# Editing a minibinder against a GINS subunit domain-containing protein

Target, from Methanotrichaceae: MPPNPSNPDPESPAPADLLTDRERGQLLANLHRTLVWLGVQDPERLEIDPDLLKEEMARDRIAPADLPPEVHPATGTVDLRHLVWRLIHLSELSEKEEMEVRELIRVLKAKEAADEEMLKEARLTREEAHRIYEETAAVIRTLLDLREILTKREHRTDLGREVAKKKVEDVKRWNAFVDSMEGKR

Starting binder, 66 residues: SEEEFFKELDEFEENAKKIYKRLKKIVIKKYGKDNLEKLADFEEKFLSEYRIARRELIKYLPYLLQ

The two are predicted to dock like this:
Amino acid sequence: MPPNPSNPDPESPAPADLLTDRERGQLLANLHRTLVWLGVQDPERLEIDPDLLKEEMARDRIAPADLPPEVHPATGTVDLRHLVWRLIHLSELSEKEEMEVRELIRVLKAKEAADEEMLKEARLTREEAHRIYEETAAVIRTLLDLREILTKREHRTDLGREVAKKKVEDVKRWNAFVDSMEGKR
Amino acid sequence: SEEEFFKELDEFEENAKKIYKRLKKIVIKKYGKDNLEKLADFEEKFLSEYRIARRELIKYLPYLLQ
Repeated sequence: MPPNPSNPDPESPAPADLLTDRERGQLLANLHRTLVWLGVQDPERLEIDPDLLKEEMARDRIAPADLPPEVHPATGTVDLRHLVWRLIHLSELSEKEEMEVRELIRVLKAKEAADEEMLKEARLTREEAHRIYEETAAVIRTLLDLREILTKREHRTDLGREVAKKKVEDVKRWNAFVDSMEGKR
Repeated sequence: SEEEFFKELDEFEENAKKIYKRLKKIVIKKYGKDNLEKLADFEEKFLSEYRIARRELIKYLPYLLQ
């Protein structure tokens, strides 16, 4: 039975605070642009609904040991920065580590889909919608970084240290170049 | 350290967003906001450079911080 609109719950958001269909469509369109992850930081911790995590693990036959140890299935939390830092130092992932990352990617794709479904269908205030949008963008950023980690990397040597120094310096000079462009007019 | 790495990466992401916004304003001022071809060309080139820069940072910075 739908609620009686003539007697609203006092804790319900006012109609003026609700996301309109136009605003919803705009948020969803922005989420699907290739630039949604631009400037989005890796979260220190990701939160996954424990029921969603359990359901996805059962569907894909994922045991807790098949996920990285930074994933805590009972609470649905992922200590993401610890995981990224641990793996990024490896020149090559083991078969087990690669499988753990691939299984986590499956789980995070399910989280992304659930967050997008909420943005599409749920009755949300603007504040709630923006929080879900930012969470979704963080999940997309995480997926991109996990896929980059799966890319096989060349072994690093002492000669690689000088190259690495120059590459990092080049990235920093790119920022200075942009600043000079704004001053041209 | 982990903290130093993510501090640098966070700064890179903030700067990349600022750079994108600044360059987009320049492109719009020069070609107009209705020139979708020039805007798409700009976004494609920016994303290509950003992905390369970010990949190199992730690849080499942890090595320097050990």

The binder's two helices lie across the target's Leu35–Asp42 loop and helical surfaces around Trp85, Arg141 and Trp174. All structures and effects on binding here are computed predictions, not measurements. Each mutant is made from the best design so far and compared with it.

## 1. Tyr50Phe + Ile58Val + Leu64Val

Q: Binder Tyr50 touches the target's Trp37 and Leu38 and hydrogen-bonds to Arg141. Binder Ile58 meets target Ile88, and binder Leu64 lies against target Arg161, Ala164, Lys165 and Val168. Which should bind more tightly, this mutant or the starting design?

A: The starting design, by prediction. Phe50 lacks the hydroxyl that bonds to Arg141, Val58 still reaches Ile88, and Val64 loses packing against Arg161. This mutant cannot separate their effects.

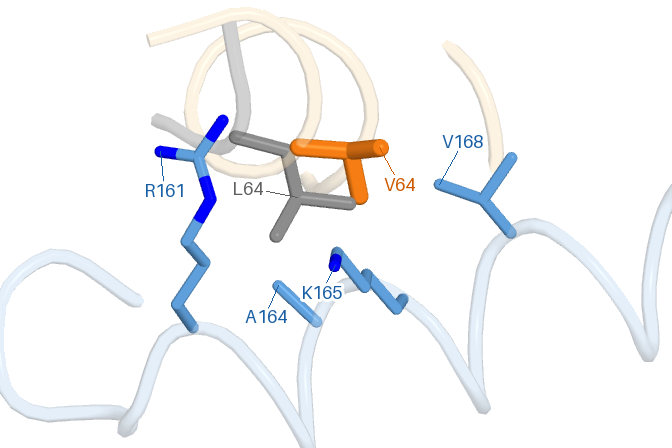
Leu64Val beside target Arg161, Ala164, Lys165 and Val168, with the old side chain gray, the new one orange and target residues blue. Each close-up shows one of several predicted models, with close polar atoms joined by dashes; a bond that most other predictions lack is treated as absent in the text.

## 2. Phe5Leu

Q: Binder Phe5, in the first helix, rests on the target's Trp85 and Ile88. Would leucine be a step backward?

A: Yes, predicted binding worsens greatly, and no reliable pose emerges. This hydrophobic patch probably needs the ring's broad face.

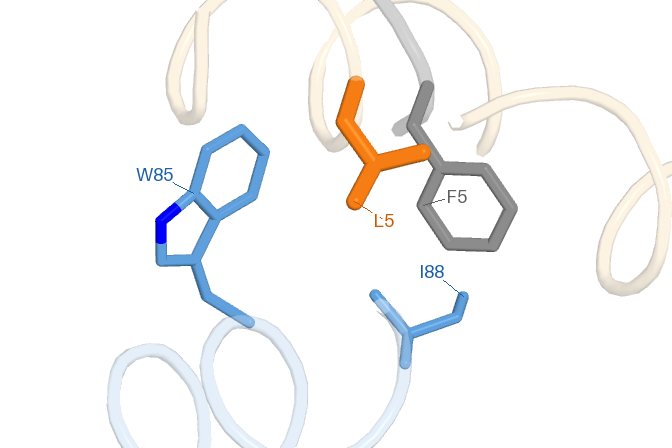
Phe5Leu with target Trp85 and Ile88.

## 3. Leu57Thr

Q: Binder Leu57, in the second helix, only grazes target Val168. Briefly: threonine and binding?

A: No real predicted effect. Thr57 makes no lasting contact, and the binder shifts, trading some contacts for others. Leucine apparently contributes little here.

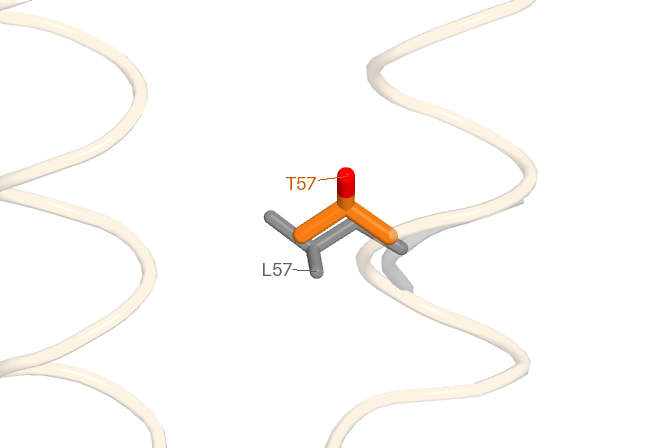
Leu57Thr, with the old binder overlaid on the new pose and no target residue near enough to draw.

## 4. Arg54Leu

Q: Binder Arg54 forms a salt bridge with target Asp145 and lies against the similarly charged Arg141. What's the verdict on leucine?

A: Unfavorable, with weaker predicted binding. Leu54 still touches Arg141, but the salt bridge disappears, as does binder Tyr50's hydrogen bond. The charge pair seems to outweigh any repulsion.

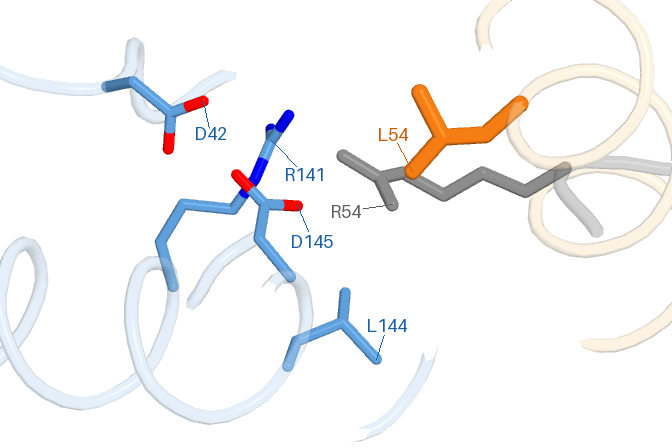
Arg54Leu with target Asp42, Arg141, Leu144 and Asp145.

## 5. Leu64Val

Q: Binder Leu64 sits against the target's Arg161, Ala164, Lys165 and Val168. With only this edit, which binds more tightly, the mutant or the best design so far?

A: Neither; the predictions look equivalent. Val64 loses packing on Arg161 but keeps its backbone hydrogen bond there. Mutant 1's loss therefore probably involves Tyr50Phe, Ile58Val or both.

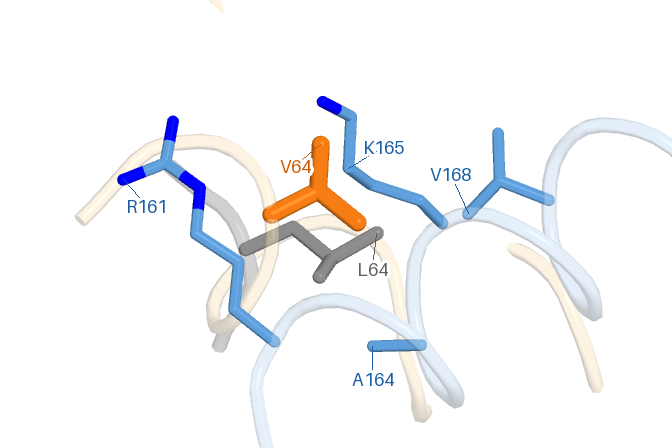
Leu64Val with target Arg161, Ala164, Lys165 and Val168.

## 6. Glu2Ile

Q: Binder Glu2 hydrogen-bonds to target His82 and touches Trp85. Would isoleucine be a step backward?

A: Yes, modelled binding worsens. Ile2 touches both residues but has no polar tip to bond with histidine, a likely cause. Binder Glu13 also lets go of target Gly39.

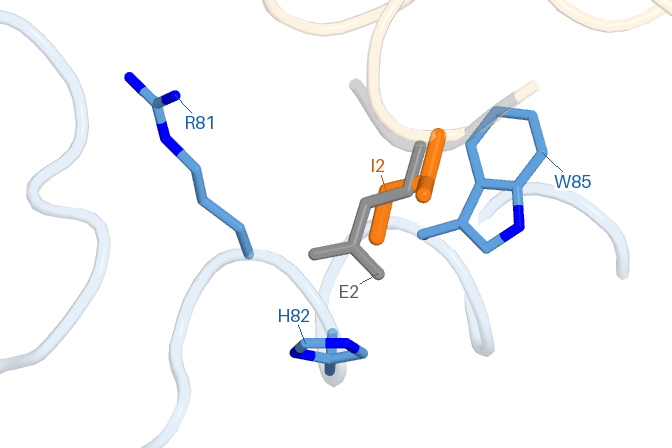
Glu2Ile with target Arg81, His82 and Trp85.

## 7. Glu13Arg + Arg51Gln + Arg54His

Q: Binder Glu13 hydrogen-bonds to target Gly39's backbone, binder Arg51 rests on target Trp37, and binder Arg54 pairs with target Asp145. Briefly: these edits and binding?

A: They impair predicted binding severely, and the pose moves. Arg13 pairs with target Asp42 and Asp145 but approaches the positive Arg141, while Gln51 and His54 hardly reach the target. The new salt bridges apparently cannot offset the losses.

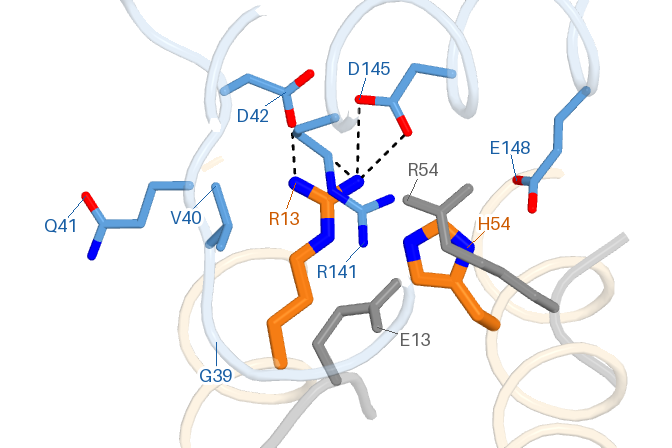
Glu13Arg and Arg54His with target Gly39, Asp42, Arg141 and Asp145.

## 8. Glu13Asp

Q: Binder Glu13 touches target Gly39 and bonds to its backbone. What's the verdict on aspartate?

A: Unfavorable, with weaker computed binding. Asp13 only brushes the loop, and the hydrogen bond is gone. With the same charge but one carbon fewer, it probably lacks the reach.

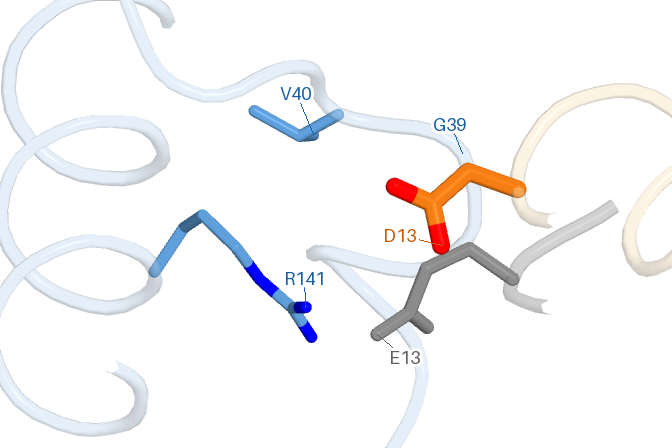
Glu13Asp with target Gly39, Val40 and Arg141.

## 9. Glu2Val + Tyr50Arg + Leu64Phe

Q: Binder Glu2 and Tyr50 hydrogen-bond to target His82 and Arg141 respectively, and binder Leu64 lies along the target's Arg161–Val168 stretch. Does the mutant or the best design so far bind more tightly?

A: The best design so far, by a wide predicted margin. Both side-chain hydrogen bonds vanish, Arg50 leaves target Trp37 and puts positive charge beside Arg141, and Phe64 keeps only Ala164 and Lys165. Any of these could contribute.

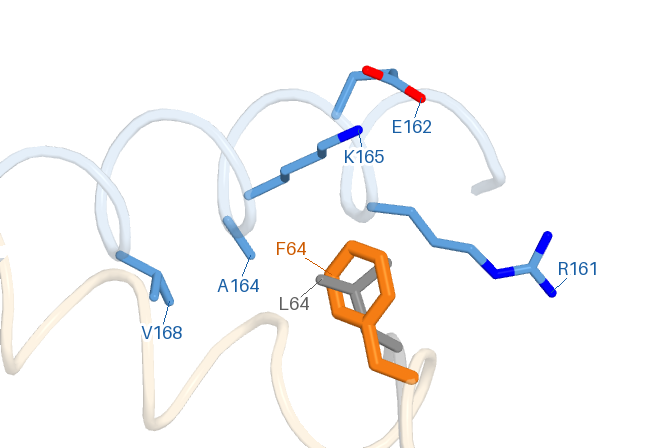
Leu64Phe with target Arg161, Ala164, Lys165 and Val168.

## 10. Phe6Trp + Leu65Tyr

Q: Binder Phe6 sits against the target's Asp42, Arg81 and Val84, while binder Leu65 has no lasting contact. Would these edits be a step backward?

A: No, a predicted step forward, and both are carried on. Trp6 keeps those neighbors and hydrogen-bonds to Arg81's backbone, presumably through its ring NH. Tyr65 reaches target Trp85 and makes a backbone hydrogen bond to His89. Either edit, or both, may explain the gain.

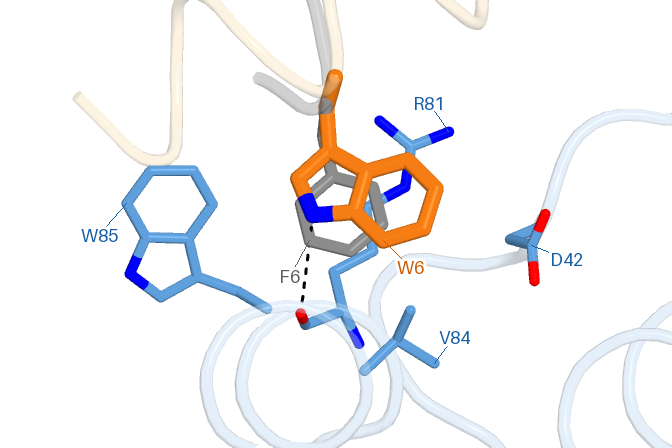
Phe6Trp with target Asp42, Arg81, Val84 and Trp85.

## 11. Arg54Gly + Tyr60Arg + Leu61Lys

Q: Binder Arg54 now pairs with target Asp42 and Asp145. Binder Tyr60 touches target Leu159, Ala164 and Lys167, and binder Leu61 meets target Val168. Briefly: these edits and binding?

A: They sharply impair modelled binding. The pose shifts, Gly54 and Lys61 lose steady contact, and Arg60 lies against target Val163 and Lys167. Lost salt bridges, lost hydrophobic packing and glycine's tendency to loosen helices are all plausible causes.

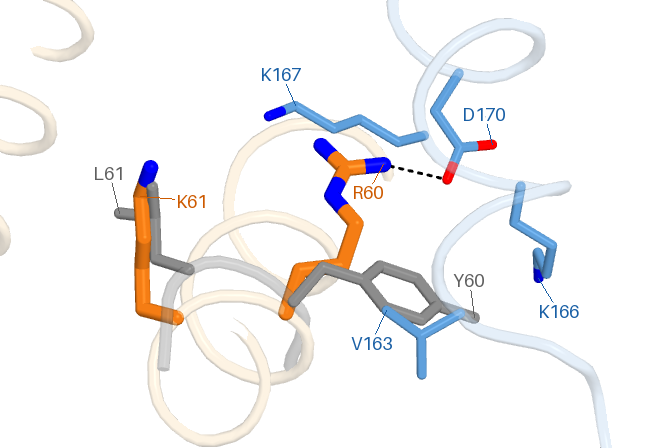
Tyr60Arg and Leu61Lys with target Val163, Lys166, Lys167 and Asp170, the old binder overlaid on the new pose.

## 12. Lys17Glu + Ile26Lys + Arg51His

Q: Binder Lys17 touches target Gly39, binder Ile26 has no stable partner, and binder Arg51 rests on target Trp37. What's the verdict?

A: Favorable: predicted binding improves, and all three edits stay. Glu17 and His51 keep the old partners, while Lys26 reaches target Glu182, where a positive charge may help. Binder Phe42 and Phe46 gain target Met181 and Phe177 respectively. No single edit can be credited.

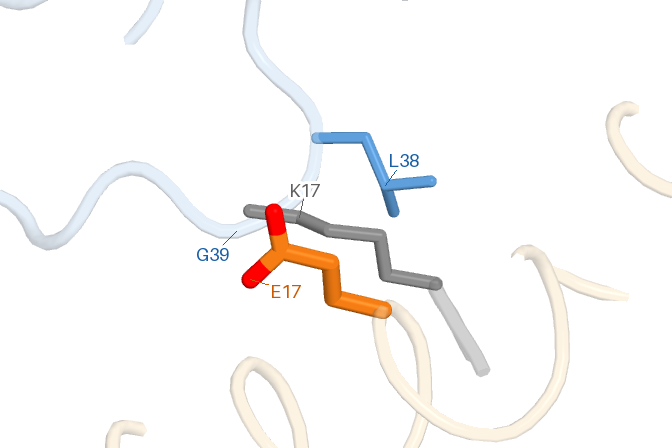
Lys17Glu with target Leu38 and Gly39.

## 13. Phe5Ile + Gln66Asn

Q: Binder Phe5 spans target Trp85 and Ile88, which are flanked by His89; the binder's terminal Gln66 skims Trp85 and His89. Which binds more tightly, the mutant or the best design so far?

A: The best design so far is expected to. Ile5 loses Ile88, and Asn66 remains marginal. Given mutant 2, the missing ring is the likelier cause.

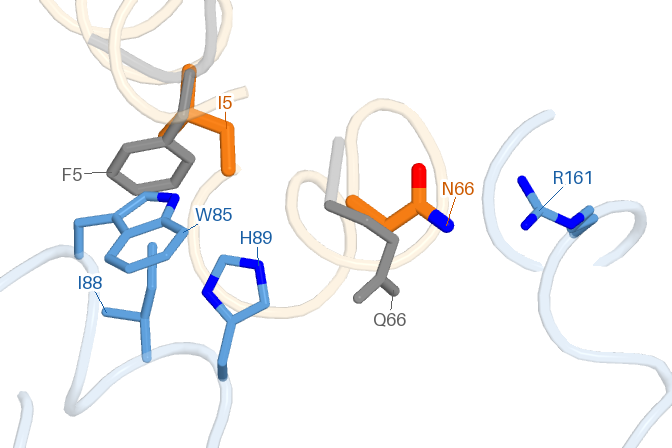
Phe5Ile and Gln66Asn with target Trp85, Ile88 and His89.

## 14. Asp10Val + Arg54Asp + Pro62Val

Q: Binder Asp10 pairs with target Arg81, binder Arg54 pairs with target Asp42 and Asp145, and binder Pro62 touches target Ile88 and His89. Would these edits be a step backward?

A: Yes, predicted binding worsens. Val62 adds contact with target His155 and a backbone hydrogen bond to His89, but Val10 and Asp54 forfeit their salt bridges, which probably matters more.

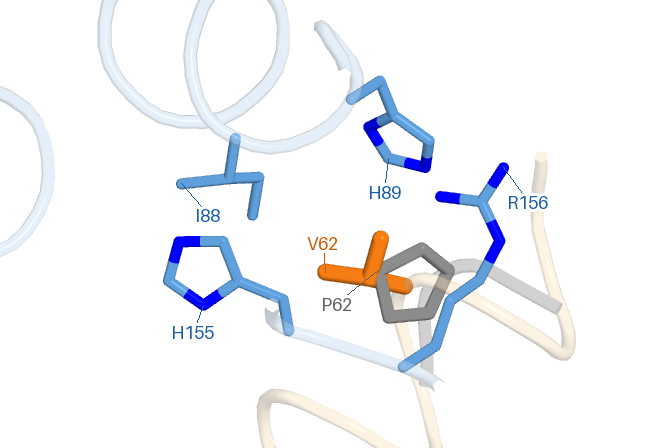
Pro62Val with target Ile88, His89, His155 and Arg156.

## 15. Pro62Ala

Q: Binder Pro62, late in the second helix, lies against target Ile88 and His89. Briefly: alanine and binding?

A: It improves predicted binding and is kept. Ala62 retains both neighbors and gains a backbone hydrogen bond to His89, while binder Glu49 pairs with target Arg173. Alanine suits helices better than proline and may let this one settle against the target.

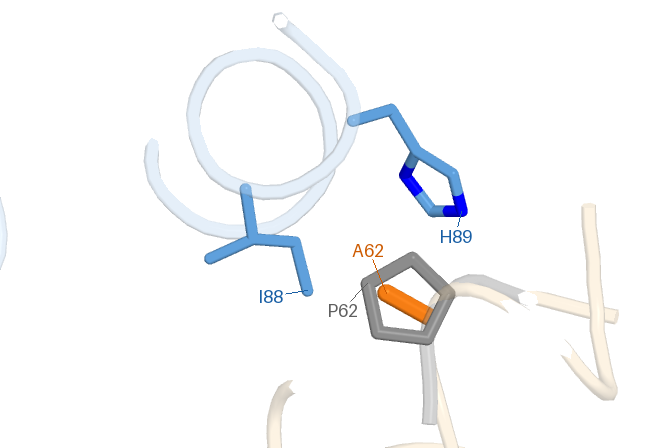
Pro62Ala with target Ile88 and His89.

## 16. Leu23Phe

Q: Binder Leu23 touches the target's Phe177, Met181 and Glu182. What's the verdict on phenylalanine?

A: Neutral: computed binding is about unchanged, so leucine stays. Phe23 swaps Phe177 for target Val178, and binder Lys26 loses Glu182. The extra bulk seems merely to redistribute contacts.

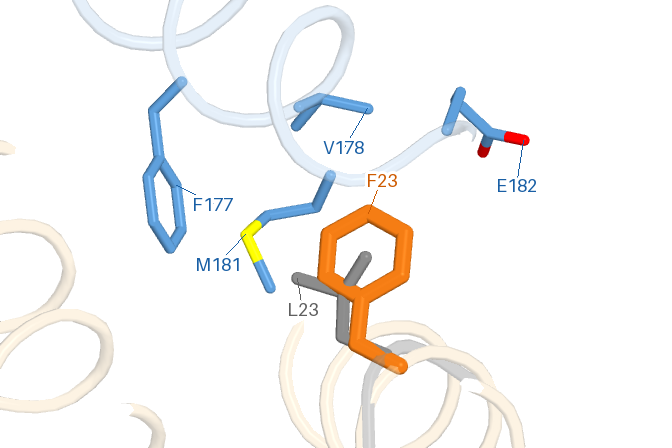
Leu23Phe with target Phe177, Val178, Met181 and Glu182.

## 17. Glu2Phe + Asp10Val

Q: Binder Glu2 hydrogen-bonds to target His82, close to the negative Glu44, and binder Asp10 pairs with target Arg81. Does the mutant or the best design so far bind more tightly?

A: The best design so far, with a large predicted lead. Phe2 rests on target Arg81, His82 and Trp85 without hydrogen bonds, Val10 loses the salt bridge, and binder Glu13 leaves target Gly39. Nonpolar packing seems a poor substitute for these polar links.

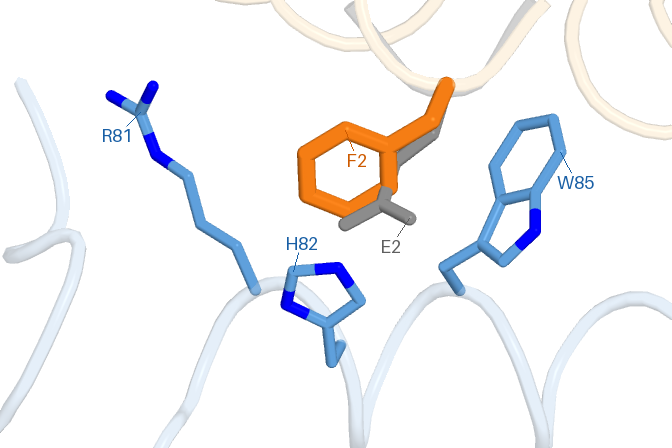
Glu2Phe with target Arg81, His82 and Trp85.

## 18. His51Trp

Q: Binder His51 sits against target Trp37 and Leu144. Would tryptophan be a step backward?

A: No, the prediction is more like standing still, so histidine stays. Trp51 also reaches target Glu148, but the added contact brings no evident benefit.

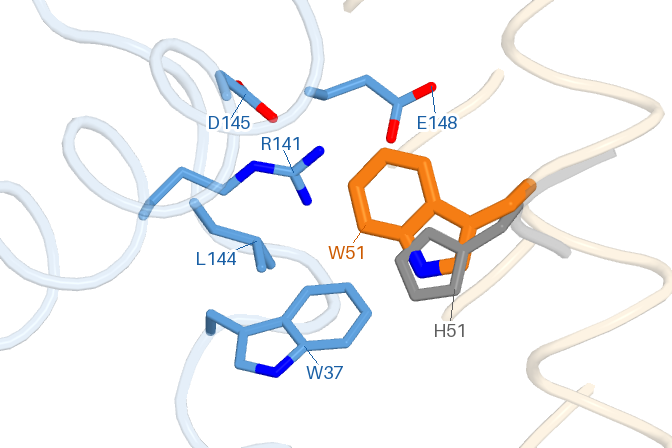
His51Trp with target Trp37, Arg141, Leu144, Asp145 and Glu148.

## The final design

Mutant 15 is the best overall, carrying Phe6Trp + Lys17Glu + Ile26Lys + Arg51His + Pro62Ala + Leu65Tyr. Its interface is modelled with confidence, and its predicted binding is far better than the starting design's.

Final sequence: SEEEFWKELDEFEENAEKIYKRLKKKVIKKYGKDNLEKLADFEEKFLSEYHIARRELIKYLAYLYQ

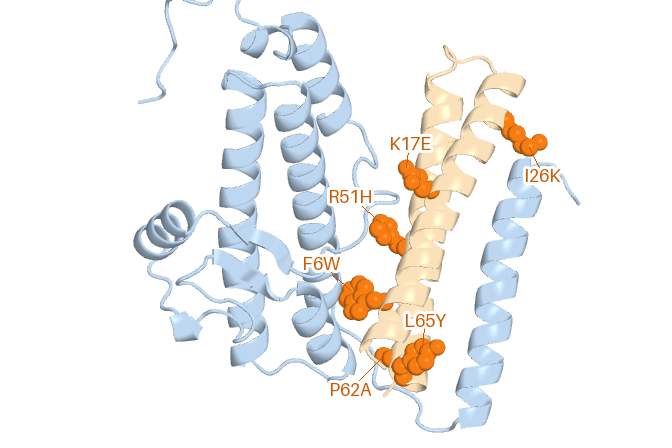
The final complex, with the target pale blue, the binder pale orange and side chains that differ from the start as orange spheres.

## What this target wants

The predictions favor an aromatic ring at binder position 5, covering target Trp85 and Ile88, and helix-friendly alanine at 62, beside target His89. They also favor Trp6 with Tyr65, and Glu17 with Lys26 and His51, though only as groups.

Polar partners appear just as important. The favored pairings, binder first, are Glu2 with His82, Glu13 with Gly39's backbone, and Arg54 with Asp42 and Asp145. Asp10 with Arg81 and Tyr50 with Arg141 look worth keeping too, although neither was edited alone.

Binder positions 23, 51, 57 and 64 tolerate the single edits tried, without predicted gain. The predictions argue against leucine or isoleucine at 5, a shorter acid at 13, a hydrophobic residue at 2 and removal of the positive charge at 54.